What a Nudix Domain Asks of a Small Helical Binder

The target is a Nudix hydrolase domain-containing protein from the bacterium Actibacterium, shown here as what may be one domain of the full protein. Nudix hydrolases typically cleave nucleoside diphosphates linked to another chemical group.

Target sequence: MTDRAAFAAIGALPERIEFEAAIVIARDSSDRILMQLRDDIPKIAAPGMWCLFGGGQEGQETLAQAAQREFWEETGVMLGPDELSPFARIATAARPDGVLYAYQSLRLLTPDAIKLGEGAGFAFLTASQIENLPVVRSSRLVIEHFFSQL

The binder is a 78-residue miniprotein with two helices and a long C-terminal loop.

Starting binder sequence: MTLLEFLRELSDEIQNALIAVDKMPAGEDTDAVRDFLQDILIKLHGIIAKVKKEEIGDNWEKYSSKQGTPDSEYRKRR

A model of the two together, with the target as the first chain:
Amino acid sequence: MTDRAAFAAIGALPERIEFEAAIVIARDSSDRILMQLRDDIPKIAAPGMWCLFGGGQEGQETLAQAAQREFWEETGVMLGPDELSPFARIATAARPDGVLYAYQSLRLLTPDAIKLGEGAGFAFLTASQIENLPVVRSSRLVIEHFFSQL
Amino acid sequence: MTLLEFLRELSDEIQNALIAVDKMPAGEDTDAVRDFLQDILIKLHGIIAKVKKEEIGDNWEKYSSKQGTPDSEYRKRR
């Protein structure tokens, strides 16, 4: 499979990749991006910031399987493998040897589909709203790249 | 009903209003109402985050969450 090569690089990537995780760009019919607001707790990463849903691989999962599982756990939506399209890859904001692989959902979603599993809340955000909110840097850059391709 | 449960119910009500607005004909007035409701929703979620923080208080070190740190999520590659 050429699934890593299918993800367009955003910026410099590490020479040695120690960690891989998947994130998902999901949108509504008006190109608003589904995002979560993280809990504002010192123990967790990026407390009180908005980010894309996703997470790391578990066991022997592929990146696509991790994307499906994490998205379902966090939103209640089970995306099929043919509904996840490789979009972009970017070094993590937390460390230079990690890479986030962003899929885009080919299925358009609406708020009533979401059963938030964790975090303070969710919203389908416009580009202007994302610009003016505290958004995790990797999510911001991926979303900015996404809007540049529209 | 706890304060968090009440705030979550308000969030659901605003989401339902947004769904209803999305079924209305597109136009300047519809877009304005949607933007207004969305702004309220964003602020409400910020309030929810603060209320959760206050209810956890000094117990945050023991707080269990799937929203772990990026370092903790990515440290074990082996």

The target's site mixes greasy and charged surface. Its strands offer F19, A21, I23, L37, W50, L100 and the run from A120 to L125. Charge sits close by, positive at R32 and R38, negative at D39, D40 and E118, and a loop from D39 to A46 borders the patch. All structures here are computer models, and the effect of every mutation is inferred from how confidently a model predicts the interface, not from an experiment. Each mutant is compared with the working design, the best sequence so far. At the outset that is the starting binder, which has no trustworthy pose, so its contacts cannot be read.

What happens when K53S/R77K is made, trimming a lysine late in helix 2 to a small polar residue and swapping one positive charge for another near the end of the loop? The mutant ranks about level with the working design, which stays as it is. It has no reliable pose either, so contacts cannot explain the result.

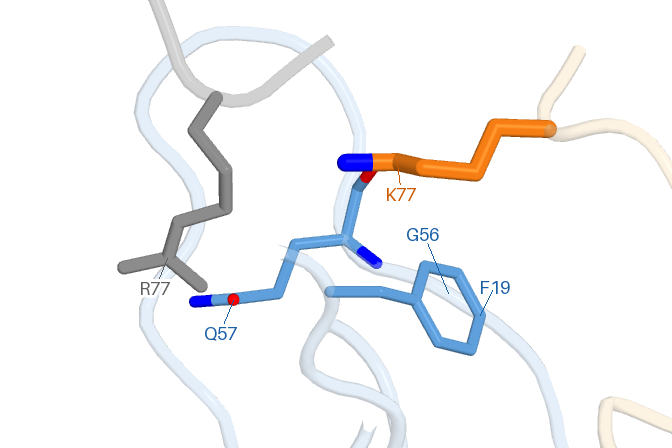
R77K, with the old side chain gray, the new one orange and target residues F19, G56 and Q57 blue, the old binder laid onto the new pose. Each close-up shows one of several predicted models, with close polar atoms joined by dashes; the discussion ignores those that don't recur across predictions.

Does the same loop position respond if its charge is removed altogether, as in R77V? The predicted effect is neutral, and the working design is kept. With no dependable pose before or after, there is no contact to credit or blame.

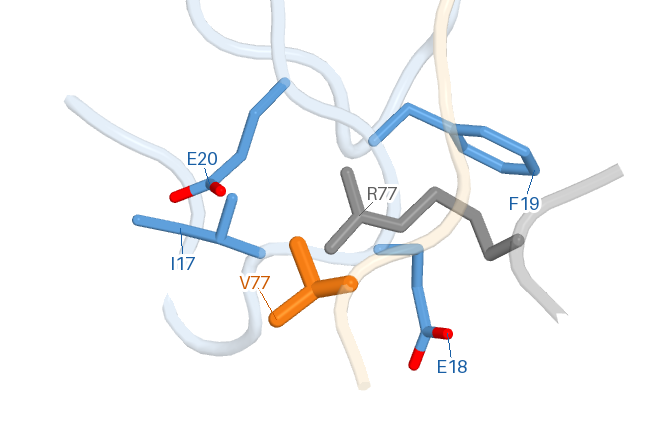
R77V near target residues I17, E18, F19 and E20, the old binder laid onto the new pose.

What if a loop charge is reversed instead, with R75D? Binding is predicted to be essentially unchanged, so R75 stays. The pose is still too uncertain to show what either side chain meets.

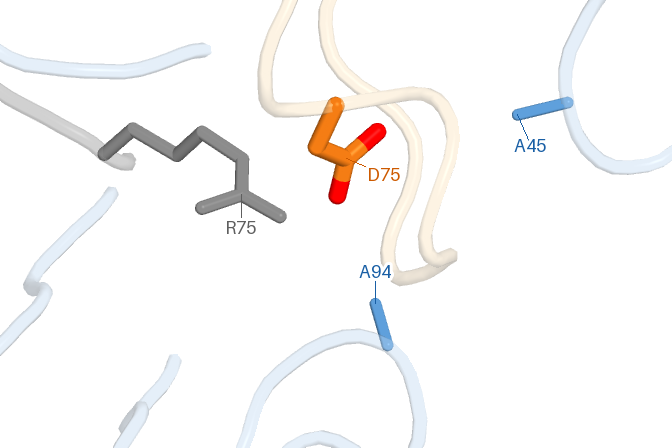
R75D near target residues A45 and A94, the old binder laid onto the new pose.

How does the loop take K62S/Y74E, which removes a positive charge at one position and replaces an aromatic ring with an acid at the other? This mutant is expected to bind about as well as the working design, which does not change. Again, no contact is clear enough to supply a reason.

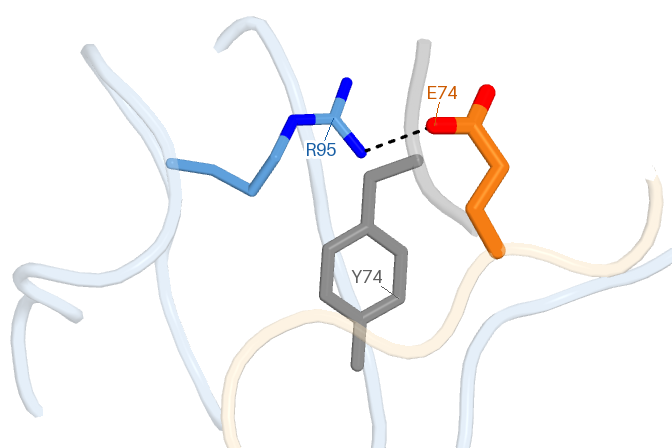
Y74E near target residue R95, the old binder laid onto the new pose.

And E61W/S65K, which puts a large aromatic in place of an acid and a lysine in place of a serine, both in the loop? The ranking barely moves, and neither mutation is carried forward. The contacts remain unreadable.

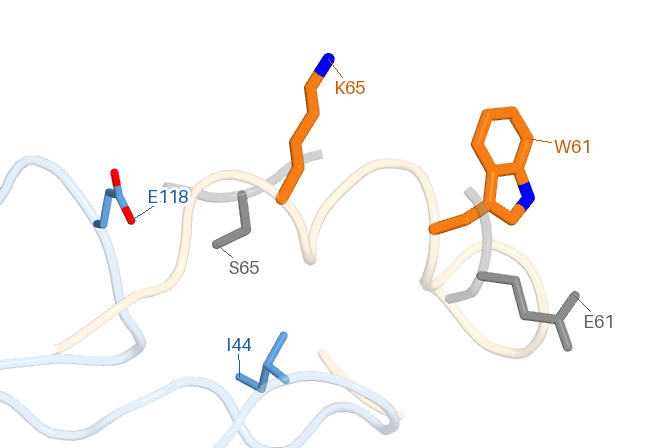
S65K and E61W near target residues I44 and E118.

What does H45V do, midway along helix 2, where a ring that can carry charge gives way to a compact greasy side chain? The mutant ranks far better and becomes the working design. V45 now packs against the target's L37, W50, A120 and G121. A likely reason is that a nonpolar side chain suits this mostly nonpolar pocket better than histidine does.

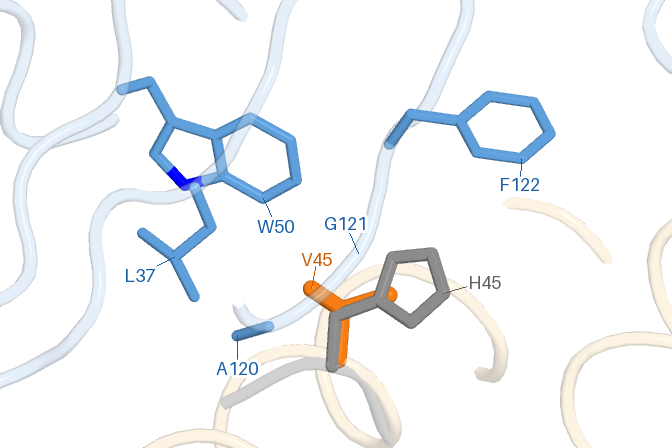
H45V near target residues L37, W50, A120, G121 and F122.

Next door, G46 only grazes the target's L37, while S65 in the loop has no lasting contact. What follows from G46P/S65G? The predicted effect is strongly negative, and V45 alone is carried on. P46 does pack on L37, but elsewhere Q15 loses P111 and D22 loses its salt bridge with R32. Proline fits poorly inside a helix, which may contribute, though the pair leaves the blame unassigned.

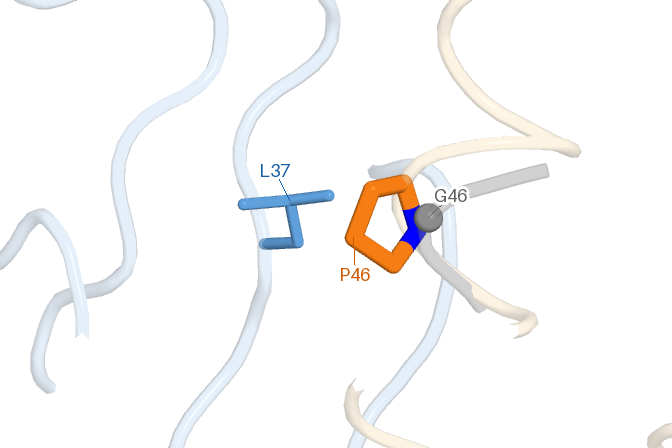
G46P near target residue L37.

In helix 1, R8 lightly touches the target's G119; in helix 2, L41 packs on A123. What does R8S/L41V change? The mutant is expected to be a weaker binder, and the working design stands. S8 loses its contact, V41 merely brushes A123, and the pose shifts. Valine's smaller size may leave A123 less well covered, but the two mutations are not separated.

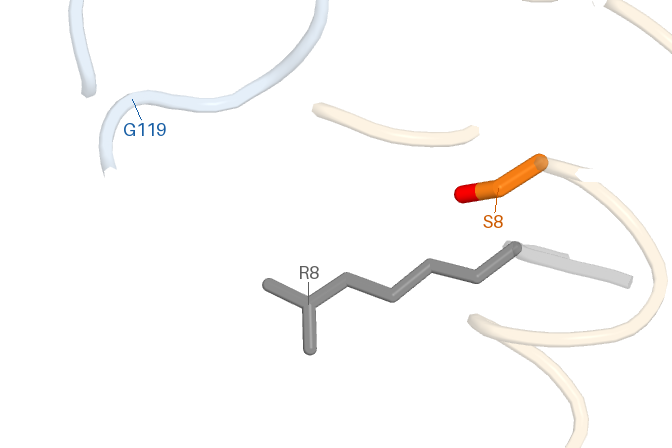
R8S near target residue G119.

V45 packs on L37, W50, A120 and G121, and E73 in the loop lightly touches A45. What if V45T/E73K makes the first polar and reverses the charge of the second? This mutant ranks far worse, so both original residues stay. T45 keeps L37, W50 and G121 but loses A120; K73 has no lasting contact, and Q38 no longer packs on Q129. Threonine's polar group is probably a poor match for the greasy pocket, though E73K may share the cost.

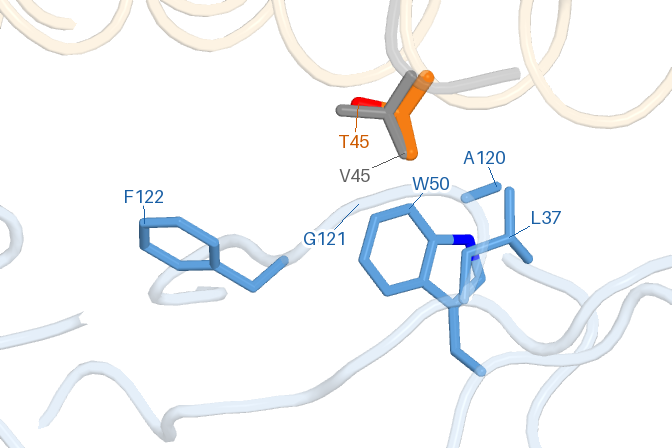
V45T near target residues L37, W50, A120, G121 and F122.

Can a bigger side chain do more at Q67, a loop residue that only skims the target's I44? In Q67Y, an aromatic ring takes its place. The predicted effect is close to nil, and Q67 is retained. Y67 hydrogen-bonds to D39 and packs on D39, I41 and I44, so added contacts do not guarantee a better ranking. The pose also shifts, which may offset the gain.

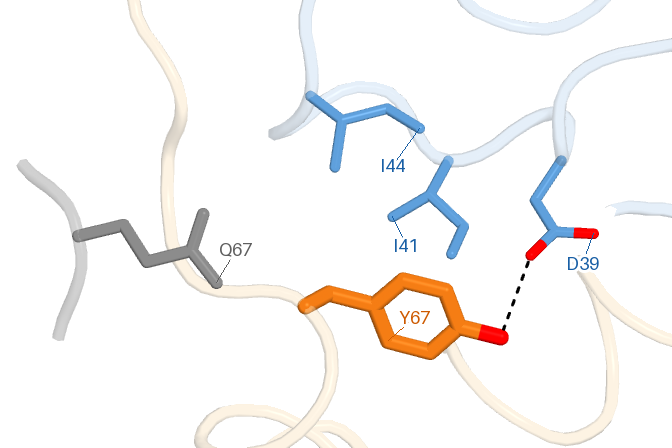
Q67Y near target residues D39, I41 and I44, the old binder laid onto the new pose.

Does R77 matter now that the pose can be read? It has no lasting contact, and R77M swaps its charge for a flexible greasy chain. The mutant ranks on a par with the working design, which is unchanged. M77 finds no steady partner either, which fits a position lying away from the interface.

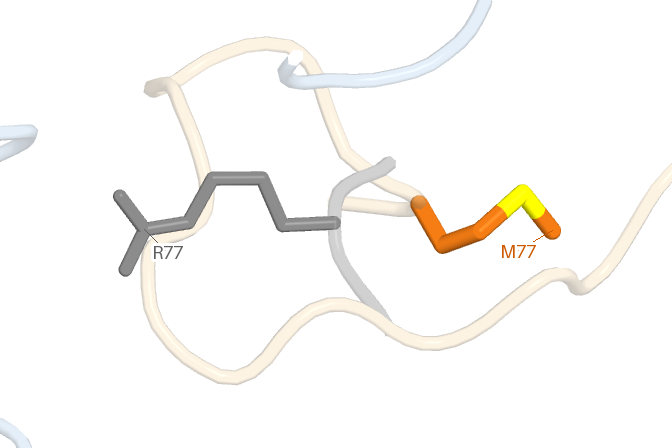
R77M, the old binder laid onto the new pose, with no target residue close enough to be drawn.

K53 forms a salt bridge with the target's D40 and packs on it. What if K53H replaces that lysine with a ring that is often uncharged? Binding is predicted to diminish greatly, and K53 stays. H53 hydrogen-bonds to the backbone of D40 and packs on D40 and P42, but the salt bridge is gone, as is L41's packing on A123. Losing a dependable positive charge beside D40 is the likely problem.

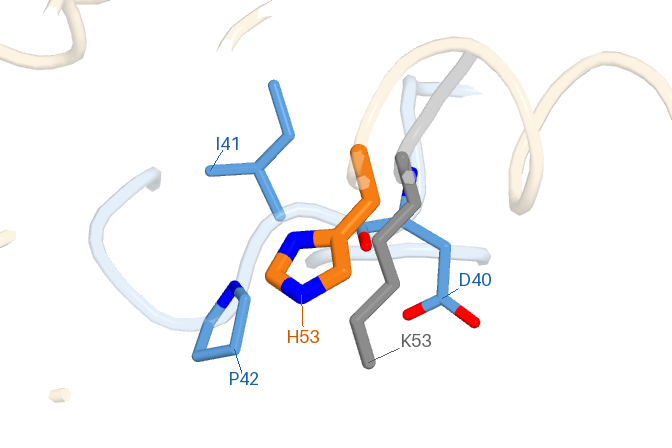
K53H near target residues D40, I41 and P42.

D31, early in helix 2, has no lasting contact, and S72 in the loop only grazes I44. What does D31E/S72D bring, lengthening one acid and creating another? The mutant is expected to be a stronger binder, and both mutations join V45 in the working design. D72 forms a salt bridge with the target's R38, although it also sits near the like-charged E118. E31 still touches nothing steadily, so the new charge pair is the likelier source of the gain, but the pair was never split.

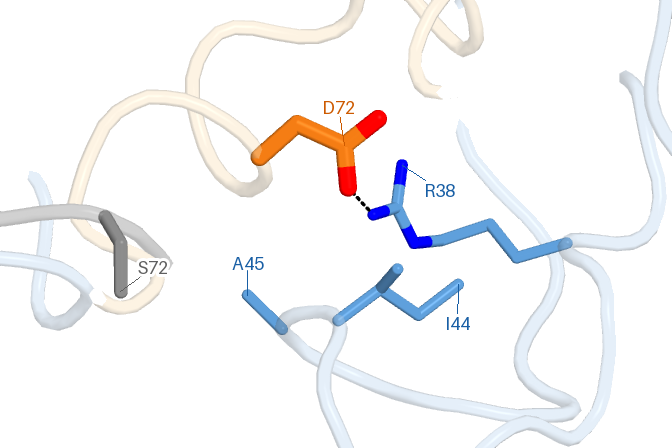
S72D near target residues R38, I44 and A45, the old binder laid onto the new pose.

R34 in helix 2 packs on the target's R32 despite their like charges. Does R34K, which keeps the charge, make a difference? It ranks worse, and R34 remains. K34 has the same listed contacts, so the position itself does not explain the drop. Around it, D22 loses its salt bridge with R32, E31 gains one, and Q38 loses its hydrogen bond to Q129.

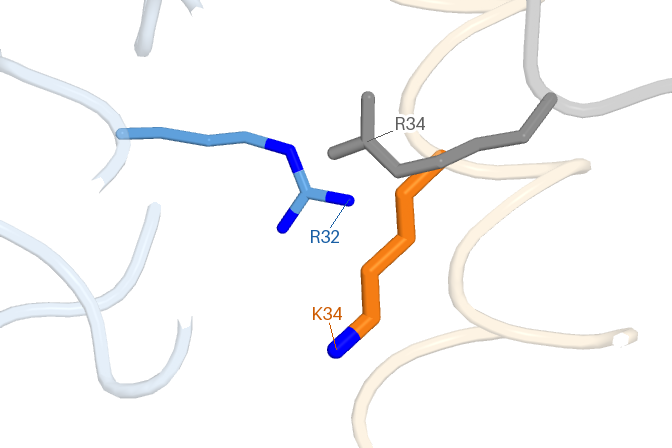
R34K near target residue R32.

D22 in helix 1 holds a salt bridge with R32, and I42 in helix 2 packs on L125, Q129 and L133. What if D22Q/I42V removes the charge and shortens the greasy chain? The predicted effect is sharply negative, and neither mutation is kept. Q22 has no steady contact, V42 reaches only L133, and the pose shifts. Lost charge pairing and lost greasy surface could both contribute; the data cannot divide them.

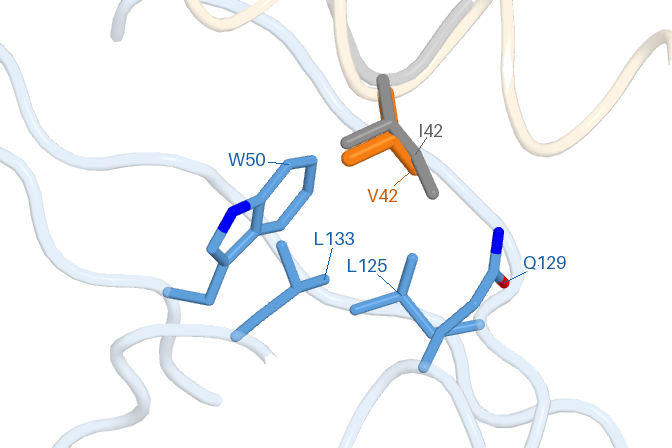
I42V near target residues W50, L125, Q129 and L133.

L41 packs on A123, and D72 pairs with R38 while facing E118. How does L41R/D72P fare, with a long charged chain in helix 2 and a rigid, uncharged residue in the loop? It is expected to be a much weaker binder, and the working design holds. R41 hydrogen-bonds to the backbone of F122, P72 only skims F19, and the pose shifts. Losing the acid that pairs with R38 is one plausible cause, and placing charge on greasy surface is another.

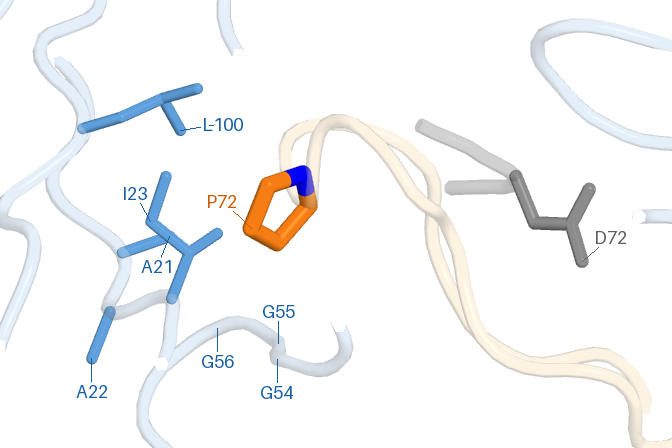
D72P near target residues A21, A22, I23, G54, G55, G56 and L100, the old binder laid onto the new pose.

What if K53H is tried in the current background, joined by R75G? Here K53 again pairs with D40, and R75 packs on I44. The mutant ranks worse, so both residues stay. H53 just touches D40, I41 and P42, and G75 just touches F19. K50 picks up a salt bridge with D40, but D72 loses its own with R38. The missing lysine charge at 53 is again a reasonable suspect, with R75G as a possible accomplice.

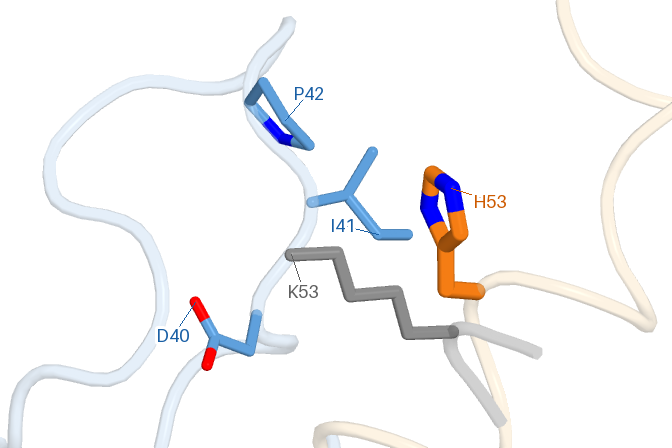
K53H near target residues D40, I41 and P42.

K52 makes a salt bridge with D39 and a hydrogen bond to the backbone of G119, while P70 in the loop packs on F19, A21, I23, G54 and L100. What does K52E/P70V do? Binding is predicted to fall steeply, and neither mutation is adopted. E52 now sits near the like-charged D39, V70 packs only on I44, and the pose shifts. Swapping attraction for repulsion at D39 probably hurts, but the loss of P70's broad packing may matter as much.

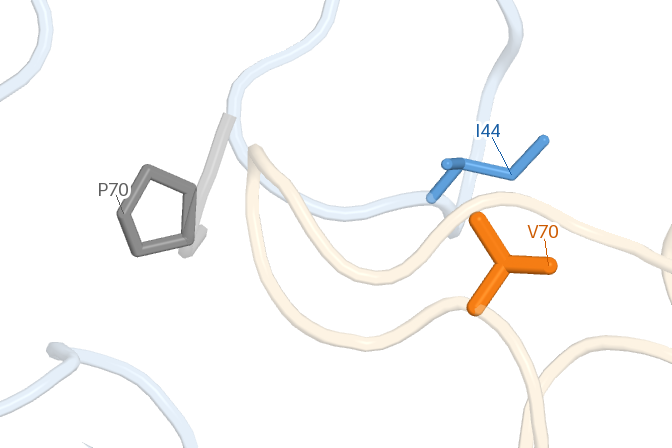
P70V near target residue I44, the old binder laid onto the new pose.

The best design overall is therefore the starting sequence with H45V/D31E/S72D, predicted to be a far stronger binder than the start.

Final binder sequence: MTLLEFLRELSDEIQNALIAVDKMPAGEDTEAVRDFLQDILIKLVGIIAKVKKEEIGDNWEKYSSKQGTPDDEYRKRR

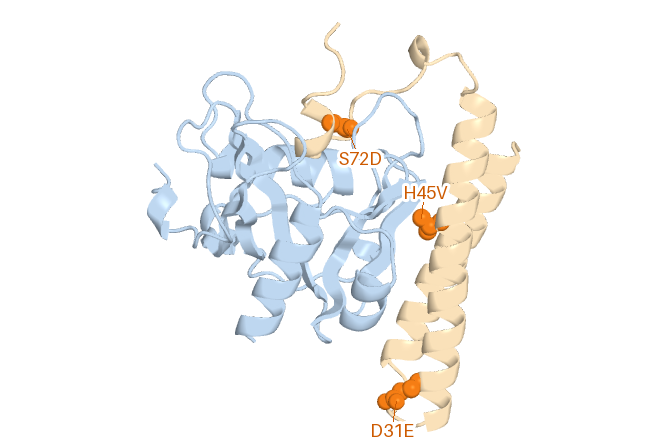
The whole final complex, with the target pale blue, the binder pale orange and the side chains that differ from the start shown as orange spheres.

What does this target want from a binder? The predictions favor a greasy stripe along helix 2. Position 45 calls for a compact nonpolar side chain against L37, W50, A120 and G121: valine ranks far above histidine, and threonine does badly, though only alongside E73K. L41 on A123 and I42 on L125, Q129 and L133 seem to want their full greasy bulk, but every mutation there came with a partner.

Around that stripe, charges should oppose the target's. Lysine at 53, facing D40, has the clearest support, since histidine alone costs a great deal; serine made no difference there, but only in the start, where no pose could be read. Lysine at 52 suits D39, and acids at 22 and 72 suit R32 and R38, with less certainty because those mutations were paired. R34 is best left alone, even though its contacts do not say why. P70 appears to cover a broad greasy patch in the loop.

Avoid polar or charged groups on the greasy stripe, acids beside D39, and, more tentatively, proline within helix 2. Position 77 tolerates several side chains, so it is a poor place to look for gains, and Q67Y is a reminder that extra contacts alone need not improve a prediction.